# Swapping residues in an antibody against Mucilaginibacter pyridoxamine 5'-phosphate oxidase

This site on Mucilaginibacter pyridoxamine 5'-phosphate oxidase posed a mixed chemical problem. A helix crowded with acidic and basic side chains lay beside exposed backbone and a hydrophobic patch, so an antibody Fv had to cover nonpolar surface without stranding charges. All structures and binding effects described here were computed, not measured.

Target: MSGHPTTESLKFFRDEINEVKTAMLTTYTADKGFSSRPMGTAEVDEQGDIWFFTSEHSEKASDISVENTVSLTYSDPKNHTYLSIMGEAELVNDKAKMQQLWNPFVKAFFPEGLEDPKLTLLKITPTDAEYWDGNSSSMVVLFNVLKAAVTGKKYDAGRHGKIAF

Starting Fv: VH: QVQLKQSGPGLVQPSQSLSITCTVSGFSLSLYNVHWVRQSPGKGLEWLGLIRAYGRTHYSPAFISRLSISEDNSKSQVFFKMNSLQADDTAIYFCARLKFLGFGYFFDYWGQGTSVTVSS VL: DIVMTQSQKFMSTTVGDRVSITCKASQNIGFYLAWYQQKPGQSPKLLIYSAEVRYTGVPDRFTGSGSGTDFTLTISNMQSEDLADYFCQQYKDYNRFTFGGGTKLEIK

Co-folded model of the target and the binder:
């Protein structure tokens, strides 16, 4: 059972992430609660999956092994827009993908480069995405896999619109 | 195979409008934005603008009063229109695909260009 | 706007030479720079992004370097097919891309 973003909502999703670039990634464990840290986006691929470089020994990697549901927030205060994402996290040790995404920005965090044994990728598969336009107090549900599963009906996840407060 | 193919007139009279159609293949306008860039002898390459999801346009301030970009995703087409052309609008007009990969933003594929001459 | 300056409009060279083309940004743009090659009558082709990363299929003789405000494209062992215009482009300002004026390589 799965929901899918509309073609326009996926484009909007990718556009907003590409515009903002940096997310706050929030992980959860029962013993630590919520933990958040900034993450630079390496790619939003054609399926809508979001890719980051990370260390397999990091706190976020440990948290994901216990609970893989995560939150990503992309905030653009200059344009008063915000994107809230829920997704499932996975560590991906794929040297070909790491080479494809490699960039001098990553060398600042991993000076040993692609040969660093701790280097890995974090892949987030979105399950929910909501877009917020603070200028008009609008919220648009871009997609929600869980709502589609519960109702048995396809919901309109990609509509840009206003929400009355 | 990613391609951007352009059509439109090559000779335009002063004060008239320019219309160019960019037809794309090998990728979806639902996944990638197409930007417009022109190239002139006096000013080199100049970025003009794009259309985003849900009809949201973004234009260079120098052209915002004259520029209209639209699209038809079902036909894989982006439409460029610029009004009130003058002699210094003589240029080669390109559509180009912007790609985000590995923290980089770049134009990885360009149309063949449309040479536009504004005769006096 | 971020102004991109290529101070040399023309450079003369010979096959086998090493050529360096410079580009200067009016403000710090980090690594957010691309280089394009354009041959007469053709569209630009991407060579380098992120200041130093070669795009797929670009020969090893093309090398990008620099960060911040000063950037260099180096062509080692010049080939005749490398005679073209070369442009830098900043993408630090994602919504206001700007390009250098270009550098044309010519054979002596």
């Amino acid at each position: 059972m799965s929901g899918h973003p509309t073609t326009e909502s996926l484009k909007f999703f990718r556009d907003e992430i590409n515009e903002v670039k940096t997310a706050m990634l929030t992980t959860y464990t029962a013993d630590k609660g919520f933990s958040s840290r900034p993450m630079g986006t390496a790619e939003v691929d054609e399926q809508g999956d979001i890719w980051f470089f990370t260390s397999e020994h990091s706190e976020k990697a440990s948290d994901i092994s216990v609970e893989n549901t995560v939150s990503l927030t992309y905030s653009d205060p200059k344009n008063h827009t915000y994107l809230s994402i829920m997704g499932e996290a996975e560590l991906v040790n794929d040297k070909a993908k790491m080479q494809q995404l490699w960039n001098p920005f990553v060398k600042a965090f991993f000076p040993e480069g692609l040969e660093d044994p701790k280097l890995t990728l974090l892949k987030i598969t979105p399950t929910d995405a909501e877009y917020w336009d603070g200028n008009s107090s609008s919220m648009v549900v871009l997609f929600n896999v869980l709502k589609a599963a519960v109702t048995g009906k396809k919901y309109d996840a990609g509509r840009h619109g206003k929400i009355a407060f | 195979q990613v391609q951007l193919k352009q059509s439109g007139p090559g000779l335009v009279q002063p004060s008239q409008s320019l219309s160019i159609t960019c037809t794309v293949s090998g990728f979806s306008l639902s996944l990638y934005n197409v930007h417009w860039v022109r190239q002139s002898p006096g000013k080199g390459l100049e970025w003009l603008g794009l259309i985003r999801a849900y009809g949201r346009t973004h234009y260079s301030p120098a052209f915002i009063s004259r520029l209209s970009i639209s699209e038809d995703n079902s036909k894989s087409q982006v439409f460029f229109k610029m009004n009130s052309l003058q002699a210094d609008d003589t240029a080669i007009y390109f559509c180009a695909r912007l790609k985000f990969l590995g923290f980089g933003y770049f134009f990885d594929y360009w149309g063949q260009g449309t040479s536009v001459t504004v005769s006096s | 706007d971020i102004v991109m300056t290529q101070s040399q409009k023309f450079m003369s060279t010979t096959v086998g030479d090493r050529v360096s083309i410079t580009c200067k940004a009016s403000q710090n743009i980090g690594f957010y720079l691309a280089w394009y090659q354009q041959k007469p009558g053709q569209s630009p082709k991407l060579l380098i992004y992120s200041a130093e990363v070669r795009y797929t299929g670009v020969p090893d003789r093309f090398t990008g370097s620099g960060s911040g405000t000063d950037f260099t494209l180096t062509i080692s062992n010049m080939q005749s097919e490398d005679l073209a215009d070369y442009f830098c482009q900043q993408y630090k300002d994602y919504n206001r891309f700007t390009f250098g004026g270009g550098t044309k390589l010519e054979i002596k």

Numbering is sequential along each chain. Antibody residues are labelled heavy or light, and unlabelled residues belong to the target. Each design was built on the baseline, the best design up to that point.

## Heavy R52S and light V53L

Heavy Arg52 formed a salt bridge with Glu19, and light Val53 rested on Pro104. With these swaps, predicted affinity was neither gained nor lost, and the baseline stayed. Heavy Ser52 gave up the bridge, while light Leu53 spread across Trp102, Asn103 and Pro104. The effects may have cancelled, or both may have been small.

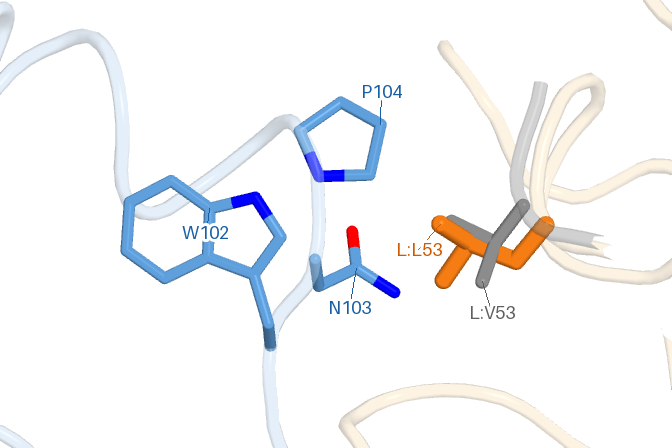
Light V53L beside Trp102, Asn103 and Pro104, with the old side chain gray, the new one orange and target residues blue. Each close-up shows one of several predicted models, with close polar atoms joined by dashes; the description keeps to bonds found in a majority of the models.

## Heavy A53V, G102Y and Y105W

Heavy Ala53 sat against Lys11 and Phe12, heavy Gly102 hydrogen-bonded through its backbone to Ala42 and Asn103, and heavy Tyr105 touched Asn18 and Lys21. The predicted outcome was a large loss of affinity, and the swaps were dropped. No reliable binding geometry emerged. Every swap added bulk, so crowding was plausible, but none could be blamed individually.

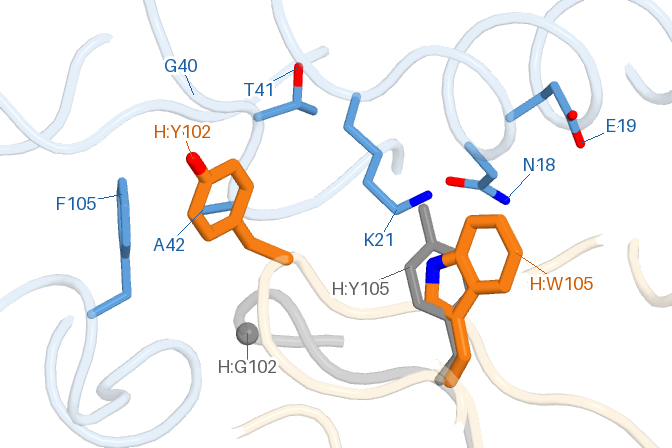
Heavy G102Y and Y105W laid onto the earlier design's pose, near Asn18, Lys21 and Ala42.

## Light S50R

Light Ser50, in CDR-L2, hydrogen-bonded to Asn103. Predicted binding moved downward with the swap, so serine stayed. Light Arg50 bonded to the Trp102 backbone and merely leaned on Asn103, while heavy Phe103 lost contact with Phe105. The long side chain may have disturbed the neighboring packing.

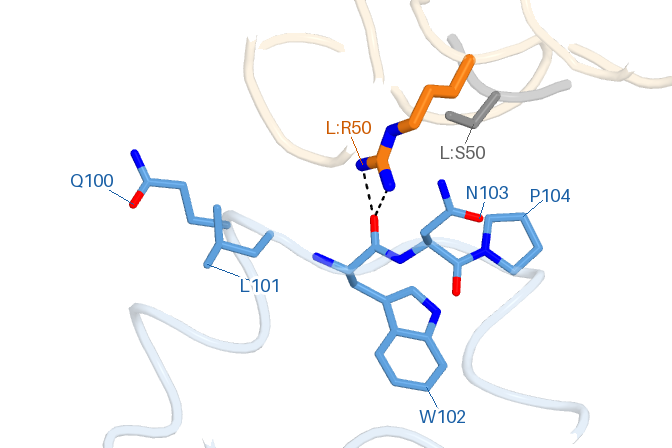
Light S50R with Trp102, Asn103 and Pro104.

## Heavy N33R

Heavy Asn33, in CDR-H1, hydrogen-bonded to Lys11 and Asp15. As a result of the swap, predicted affinity was gained, and this design became the baseline. Heavy Arg33 lay along Lys11 and formed a salt bridge with Asp15, while heavy Tyr54 picked up Tyr131 and Arg159. The charge pairing probably outweighed the contacts lost at heavy Leu29 and heavy Ser30.

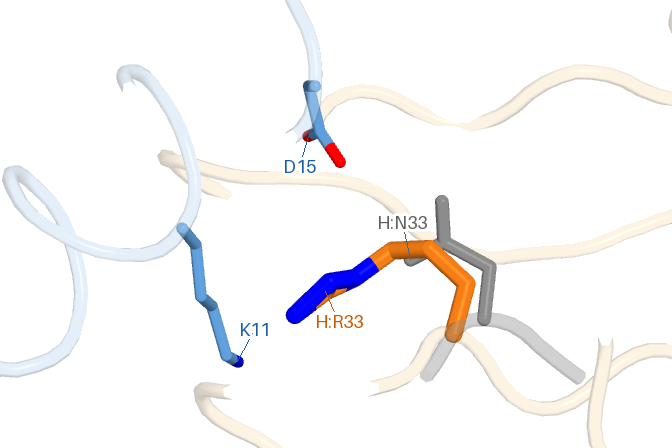
Heavy N33R with Lys11 and Asp15.

## Heavy L31S, R33N and F103Y

Heavy Leu31 touched Arg14 and Glu46, heavy Arg33 paired with Asp15, and heavy Phe103 nestled among Gly40, Thr41, Ala42, Phe53, Asn103 and Val106. The prediction was a loss of affinity, and the baseline held. Heavy Ser31 kept only a backbone bond to Arg14, heavy Asn33 returned to ordinary hydrogen bonds, and heavy Tyr103 added one to the Gly40 backbone. Undoing the salt bridge likely contributed, though the other swaps' effects could not be separated.

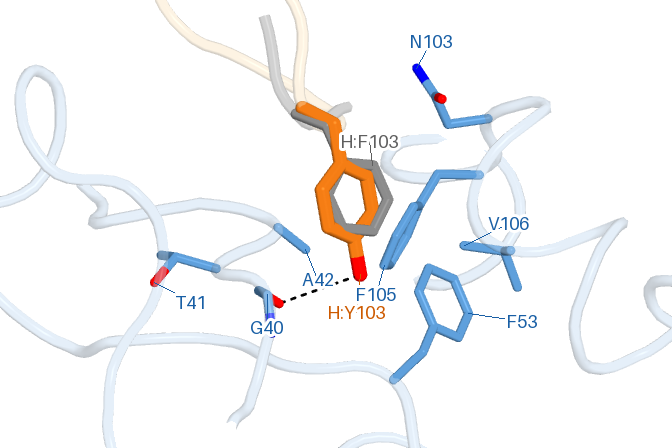
Heavy F103Y among Gly40, Ala42, Phe53, Phe105 and Val106.

## Heavy Y54L and F100Y

Heavy Tyr54 hydrogen-bonded to Tyr131 and covered Glu8, Ser9, Phe12 and Arg159. Heavy Phe100 touched Asn18, Lys21 and Thr41 through Glu43. Overall, modelled binding moved in neither direction, and the pair was set aside. Heavy Leu54 lost Tyr131 but reached Asp133, while heavy Tyr100 traded some packing for a hydrogen bond to the Thr41 backbone. These exchanges may have roughly balanced.

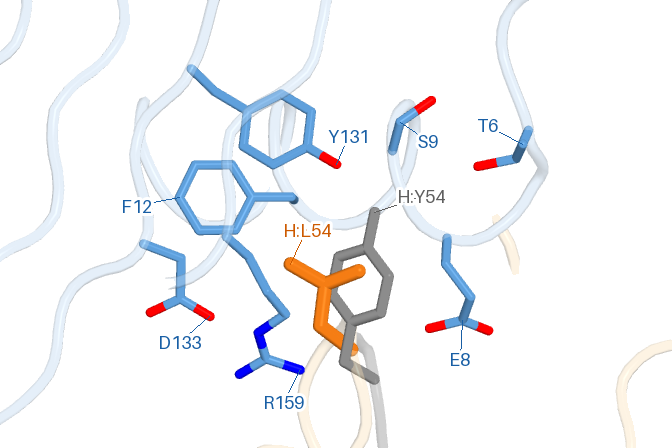
Heavy Y54L with Glu8, Phe12, Tyr131, Asp133 and Arg159.

## Heavy A53N

Heavy Ala53, in CDR-H2, fitted against Lys11 and Phe12, its backbone bonded to Asp15. This swap cost a great deal of predicted affinity and was dropped. Heavy Asn53 kept Phe12 and Asp15 but lost Lys11. The contacts hardly explained so large a fall, although a polar amide might fit poorly in a space suited to a methyl group.

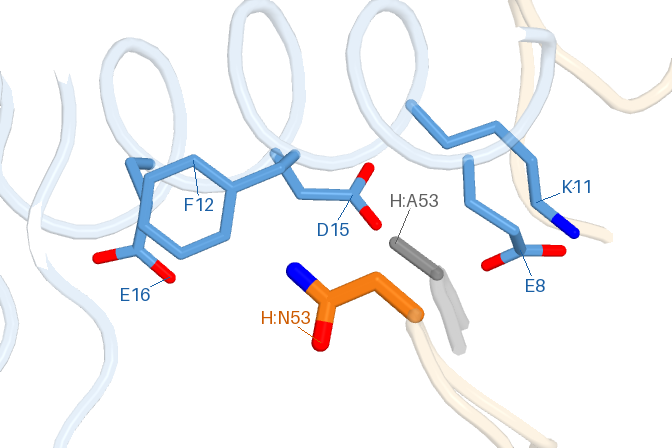
Heavy A53N with Lys11, Phe12 and Asp15.

## Heavy R52K and F100Y

Heavy Arg52 paired with Glu19, and heavy Phe100 lay against Asn18, Lys21 and Thr41 through Glu43. The predicted outcome was a gain of affinity, and both swaps entered the baseline. Heavy Lys52 preserved the salt bridge, and heavy Tyr100 again bonded to the Thr41 backbone. Lysine may have fitted better, but F100Y had appeared only alongside other swaps, so the credit remained shared.

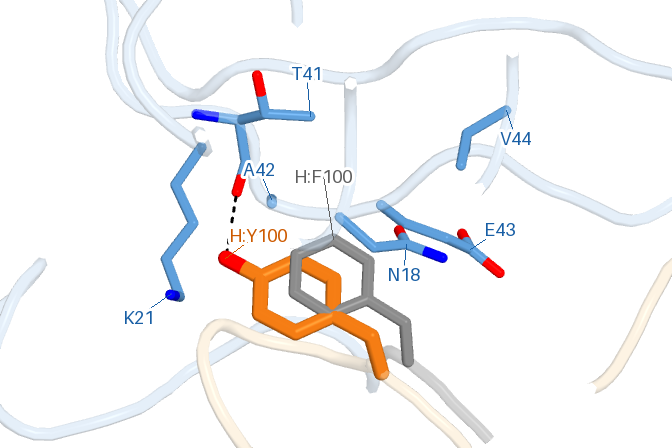
Heavy F100Y with Asn18, Lys21 and Thr41.

## Heavy A53L and F103L

Heavy Ala53 touched Lys11 and Phe12, while heavy Phe103 filled the patch around Ala42, Phe105 and Val106. Computed binding went sharply downward, leaving the baseline in place. The antibody could not be placed on the target with confidence. Crowding at heavy position 53, loss of the aromatic ring, or both could have been responsible.

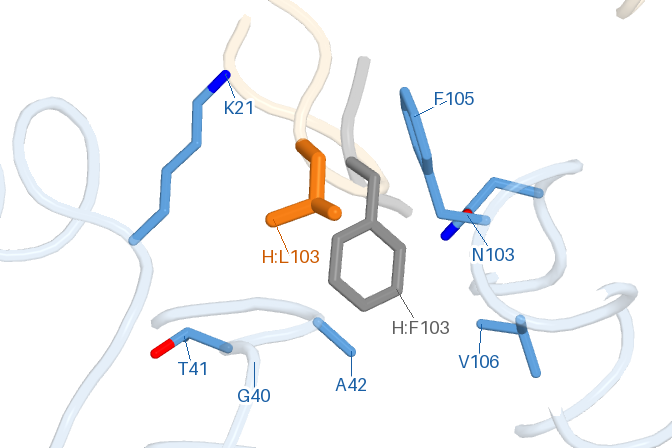
Heavy F103L with Ala42, Phe105 and Val106.

## Heavy Y54F and Y100I

Heavy Tyr54 hydrogen-bonded to Tyr131 and the Ser9 backbone, and heavy Tyr100 to the Thr41 backbone. The swaps brought neither gain nor loss in predicted affinity and were not kept. Heavy Phe54 retained broad packing without those bonds, while heavy Ile100 touched only Asn18. Neither hydroxyl seemed essential, perhaps because such bonds largely replace ones made with water.

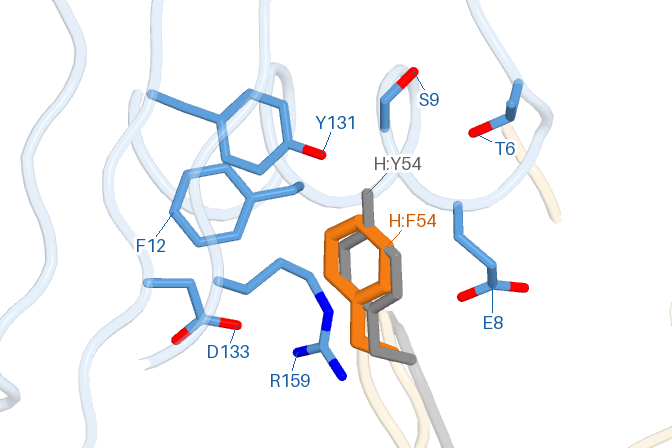
Heavy Y54F with Glu8, Ser9, Phe12, Tyr131 and Arg159.

## Heavy L101K

Heavy Leu101, in CDR-H3, contacted the target's Glu43, Gln100 and Leu101. The prediction was essentially no change in affinity, so leucine stayed. Heavy Lys101 touched the same residues without forming a salt bridge to Glu43. Its hydrocarbon stem probably stood in for leucine.

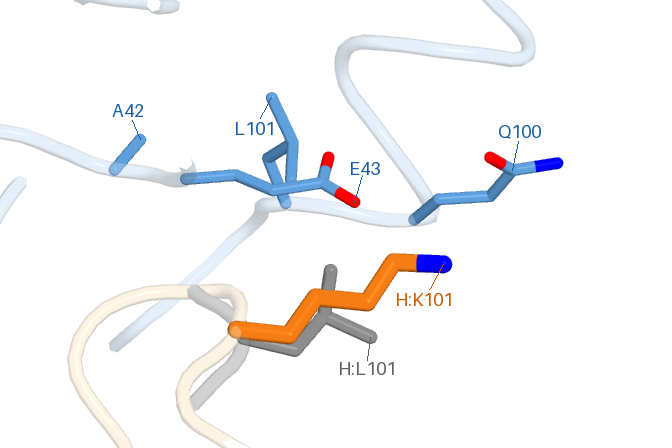
Heavy L101K with the target's Glu43, Gln100 and Leu101.

## Heavy Y105D, light Y94L and light N95Y

Heavy Tyr105 rested on Asn18 and Lys21 and bonded to the backbone of Asn18 and Glu19. Light Tyr94 touched Glu19, and light Asn95 had no consistent partner. Taken together, the swaps moved predicted binding upward, and all were carried forward. Heavy Asp105 formed a salt bridge with Lys21, light Leu94 stayed against Glu19, and light Tyr95 added packing and a hydrogen bond there. Either new interaction could have helped.

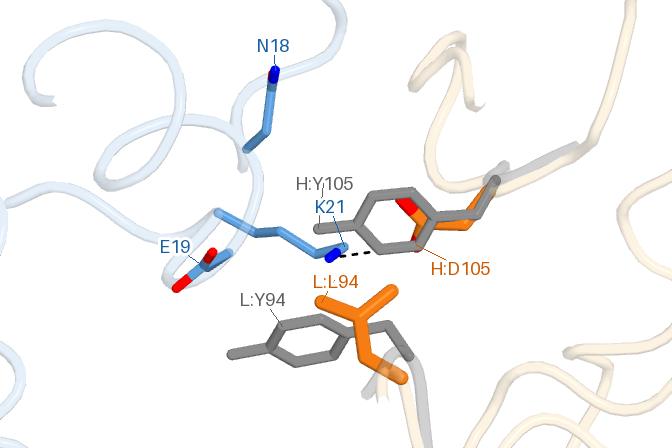
Heavy Y105D and light Y94L with Asn18, Glu19 and Lys21.

## Light L94F

Light Leu94, in CDR-L3, leaned on Glu19. Modelled affinity was neither gained nor lost through the swap, and the baseline stood. Light Phe94 made the same contact, suggesting that either hydrophobic side chain could serve.

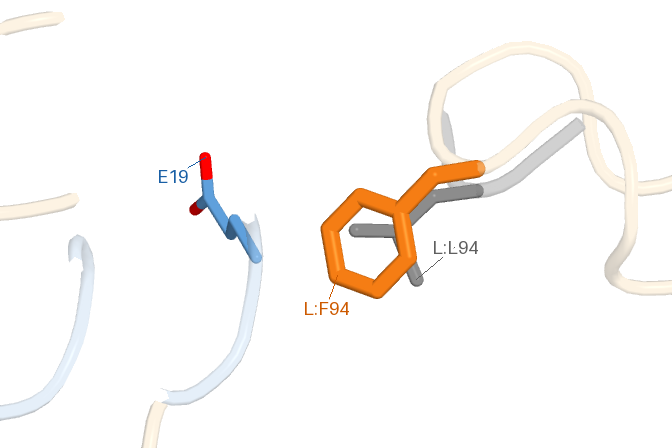
Light L94F beside Glu19.

## Heavy R33Q

Heavy Arg33 bridged to Asp15 while lying close to the similarly charged Lys11. The predicted outcome was a loss of affinity, so arginine stayed. Heavy Gln33 offered only a hydrogen bond to Asp15. As with asparagine, a neutral amide apparently could not match the salt bridge, even though it removed the charge beside Lys11.

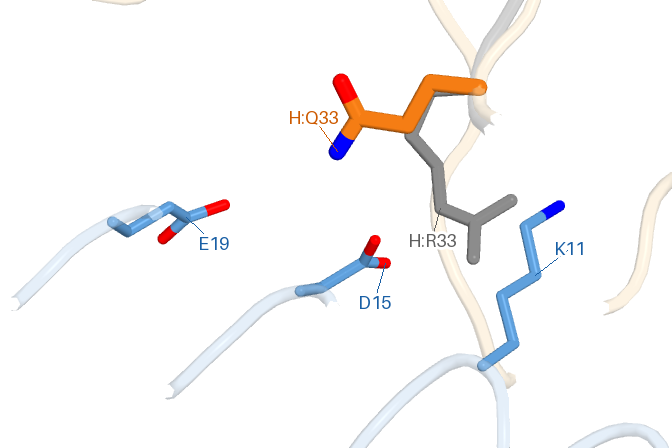
Heavy R33Q with Lys11, Asp15 and Glu19.

## Heavy L31P

Heavy Leu31 lay against Arg14 and Glu46, with a backbone hydrogen bond to Arg14. Predicted binding turned steeply downward, and the swap was dropped. Heavy Pro31 kept only Glu46, and neighboring heavy Tyr32 lost its hold on that residue. Proline's ring restricts the backbone and probably reshaped CDR-H1, whereas serine had preserved the Arg14 bond.

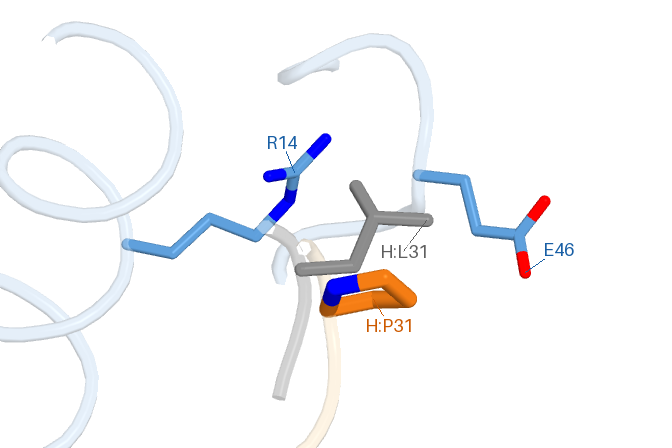
Heavy L31P with Arg14 and Glu46.

## Heavy Y32H, Y100M and D105K

Heavy Tyr32 hydrogen-bonded to Glu46, heavy Tyr100 engaged Asn18, Lys21 and Thr41, and heavy Asp105 paired with Lys21. As a result of these swaps, much predicted affinity was lost, and none was kept. Heavy His32 only grazed Glu46, heavy Met100 retained just Asn18, and heavy Lys105 scarcely met the target. Placing a positive charge near Lys21 was a plausible cause, though it was not tested alone.

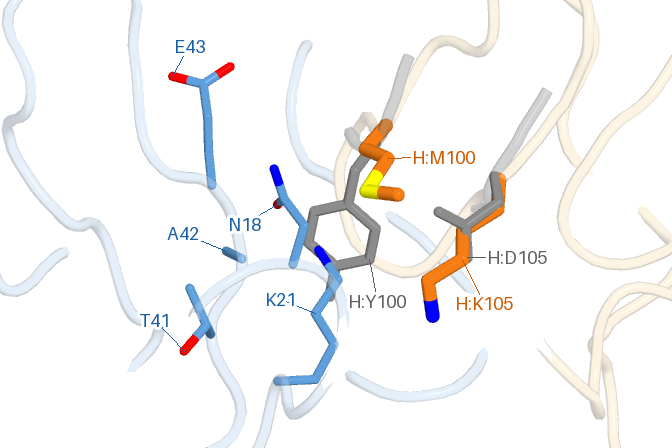
Heavy Y100M and D105K with Asn18, Lys21 and Thr41.

## Heavy Y32H and light V53Y

Heavy Tyr32 held Glu46 through packing and a hydrogen bond, and light Val53 touched Asn103. The computed outcome was a loss of affinity, and the baseline remained. Heavy His32 made no lasting contact, while light Tyr53 shifted onto Pro104. Histidine was probably too short to hold Glu46, although the light-chain swap may also have mattered.

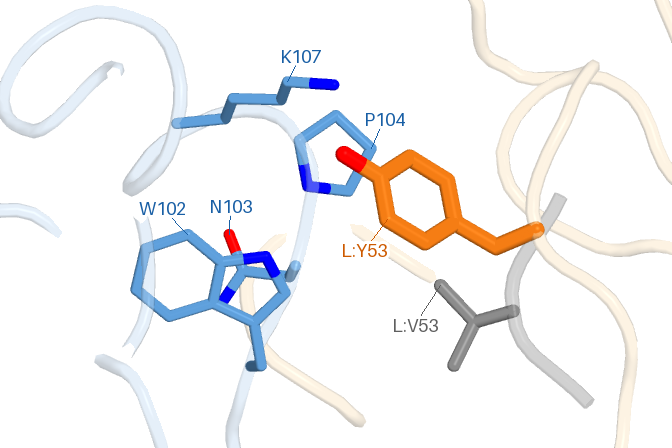
Light V53Y with Trp102, Asn103, Pro104 and Lys107.

## The final design and what the predictions favored

The best design carried heavy N33R, R52K, F100Y and Y105D with light Y94L and N95Y. Its predicted binding was far better than that of the start, and its interface was modelled with confidence.

Final Fv: VH: QVQLKQSGPGLVQPSQSLSITCTVSGFSLSLYRVHWVRQSPGKGLEWLGLIKAYGRTHYSPAFISRLSISEDNSKSQVFFKMNSLQADDTAIYFCARLKYLGFGDFFDYWGQGTSVTVSS VL: DIVMTQSQKFMSTTVGDRVSITCKASQNIGFYLAWYQQKPGQSPKLLIYSAEVRYTGVPDRFTGSGSGTDFTLTISNMQSEDLADYFCQQYKDLYRFTFGGGTKLEIK

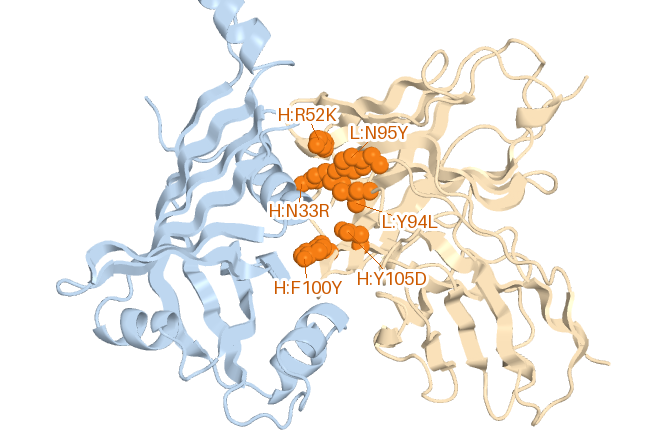
The whole final complex, with the target pale blue, the antibody pale orange and side chains that differ from the start as orange spheres.

Along the charged helix, the predictions favored complementary partners. The clearest case was heavy Arg33 against Asp15. Heavy Lys52 and light Tyr95 at Glu19, and heavy Asp105 at Lys21, were favored as parts of combined swaps. Heavy Leu31 and heavy Tyr32 held Arg14 and Glu46, and small heavy Ala53 fitted against Lys11 and Phe12. Heavy Gly102 paired with the Ala42 backbone, while aromatic heavy Phe103 covered the hydrophobic patch.

Heavy positions 54, 100 and 101 and light position 94 appeared more forgiving, accepting different side chains large enough to pack. The predictions argued against proline at heavy 31, neutral amides at heavy 33, asparagine at heavy 53 and arginine at light 50. On the weaker evidence of combined swaps, they also discouraged larger hydrophobic residues at heavy 53, bulk at heavy 102, histidine at heavy 32, leucine at heavy 103 and a positive charge facing Lys21.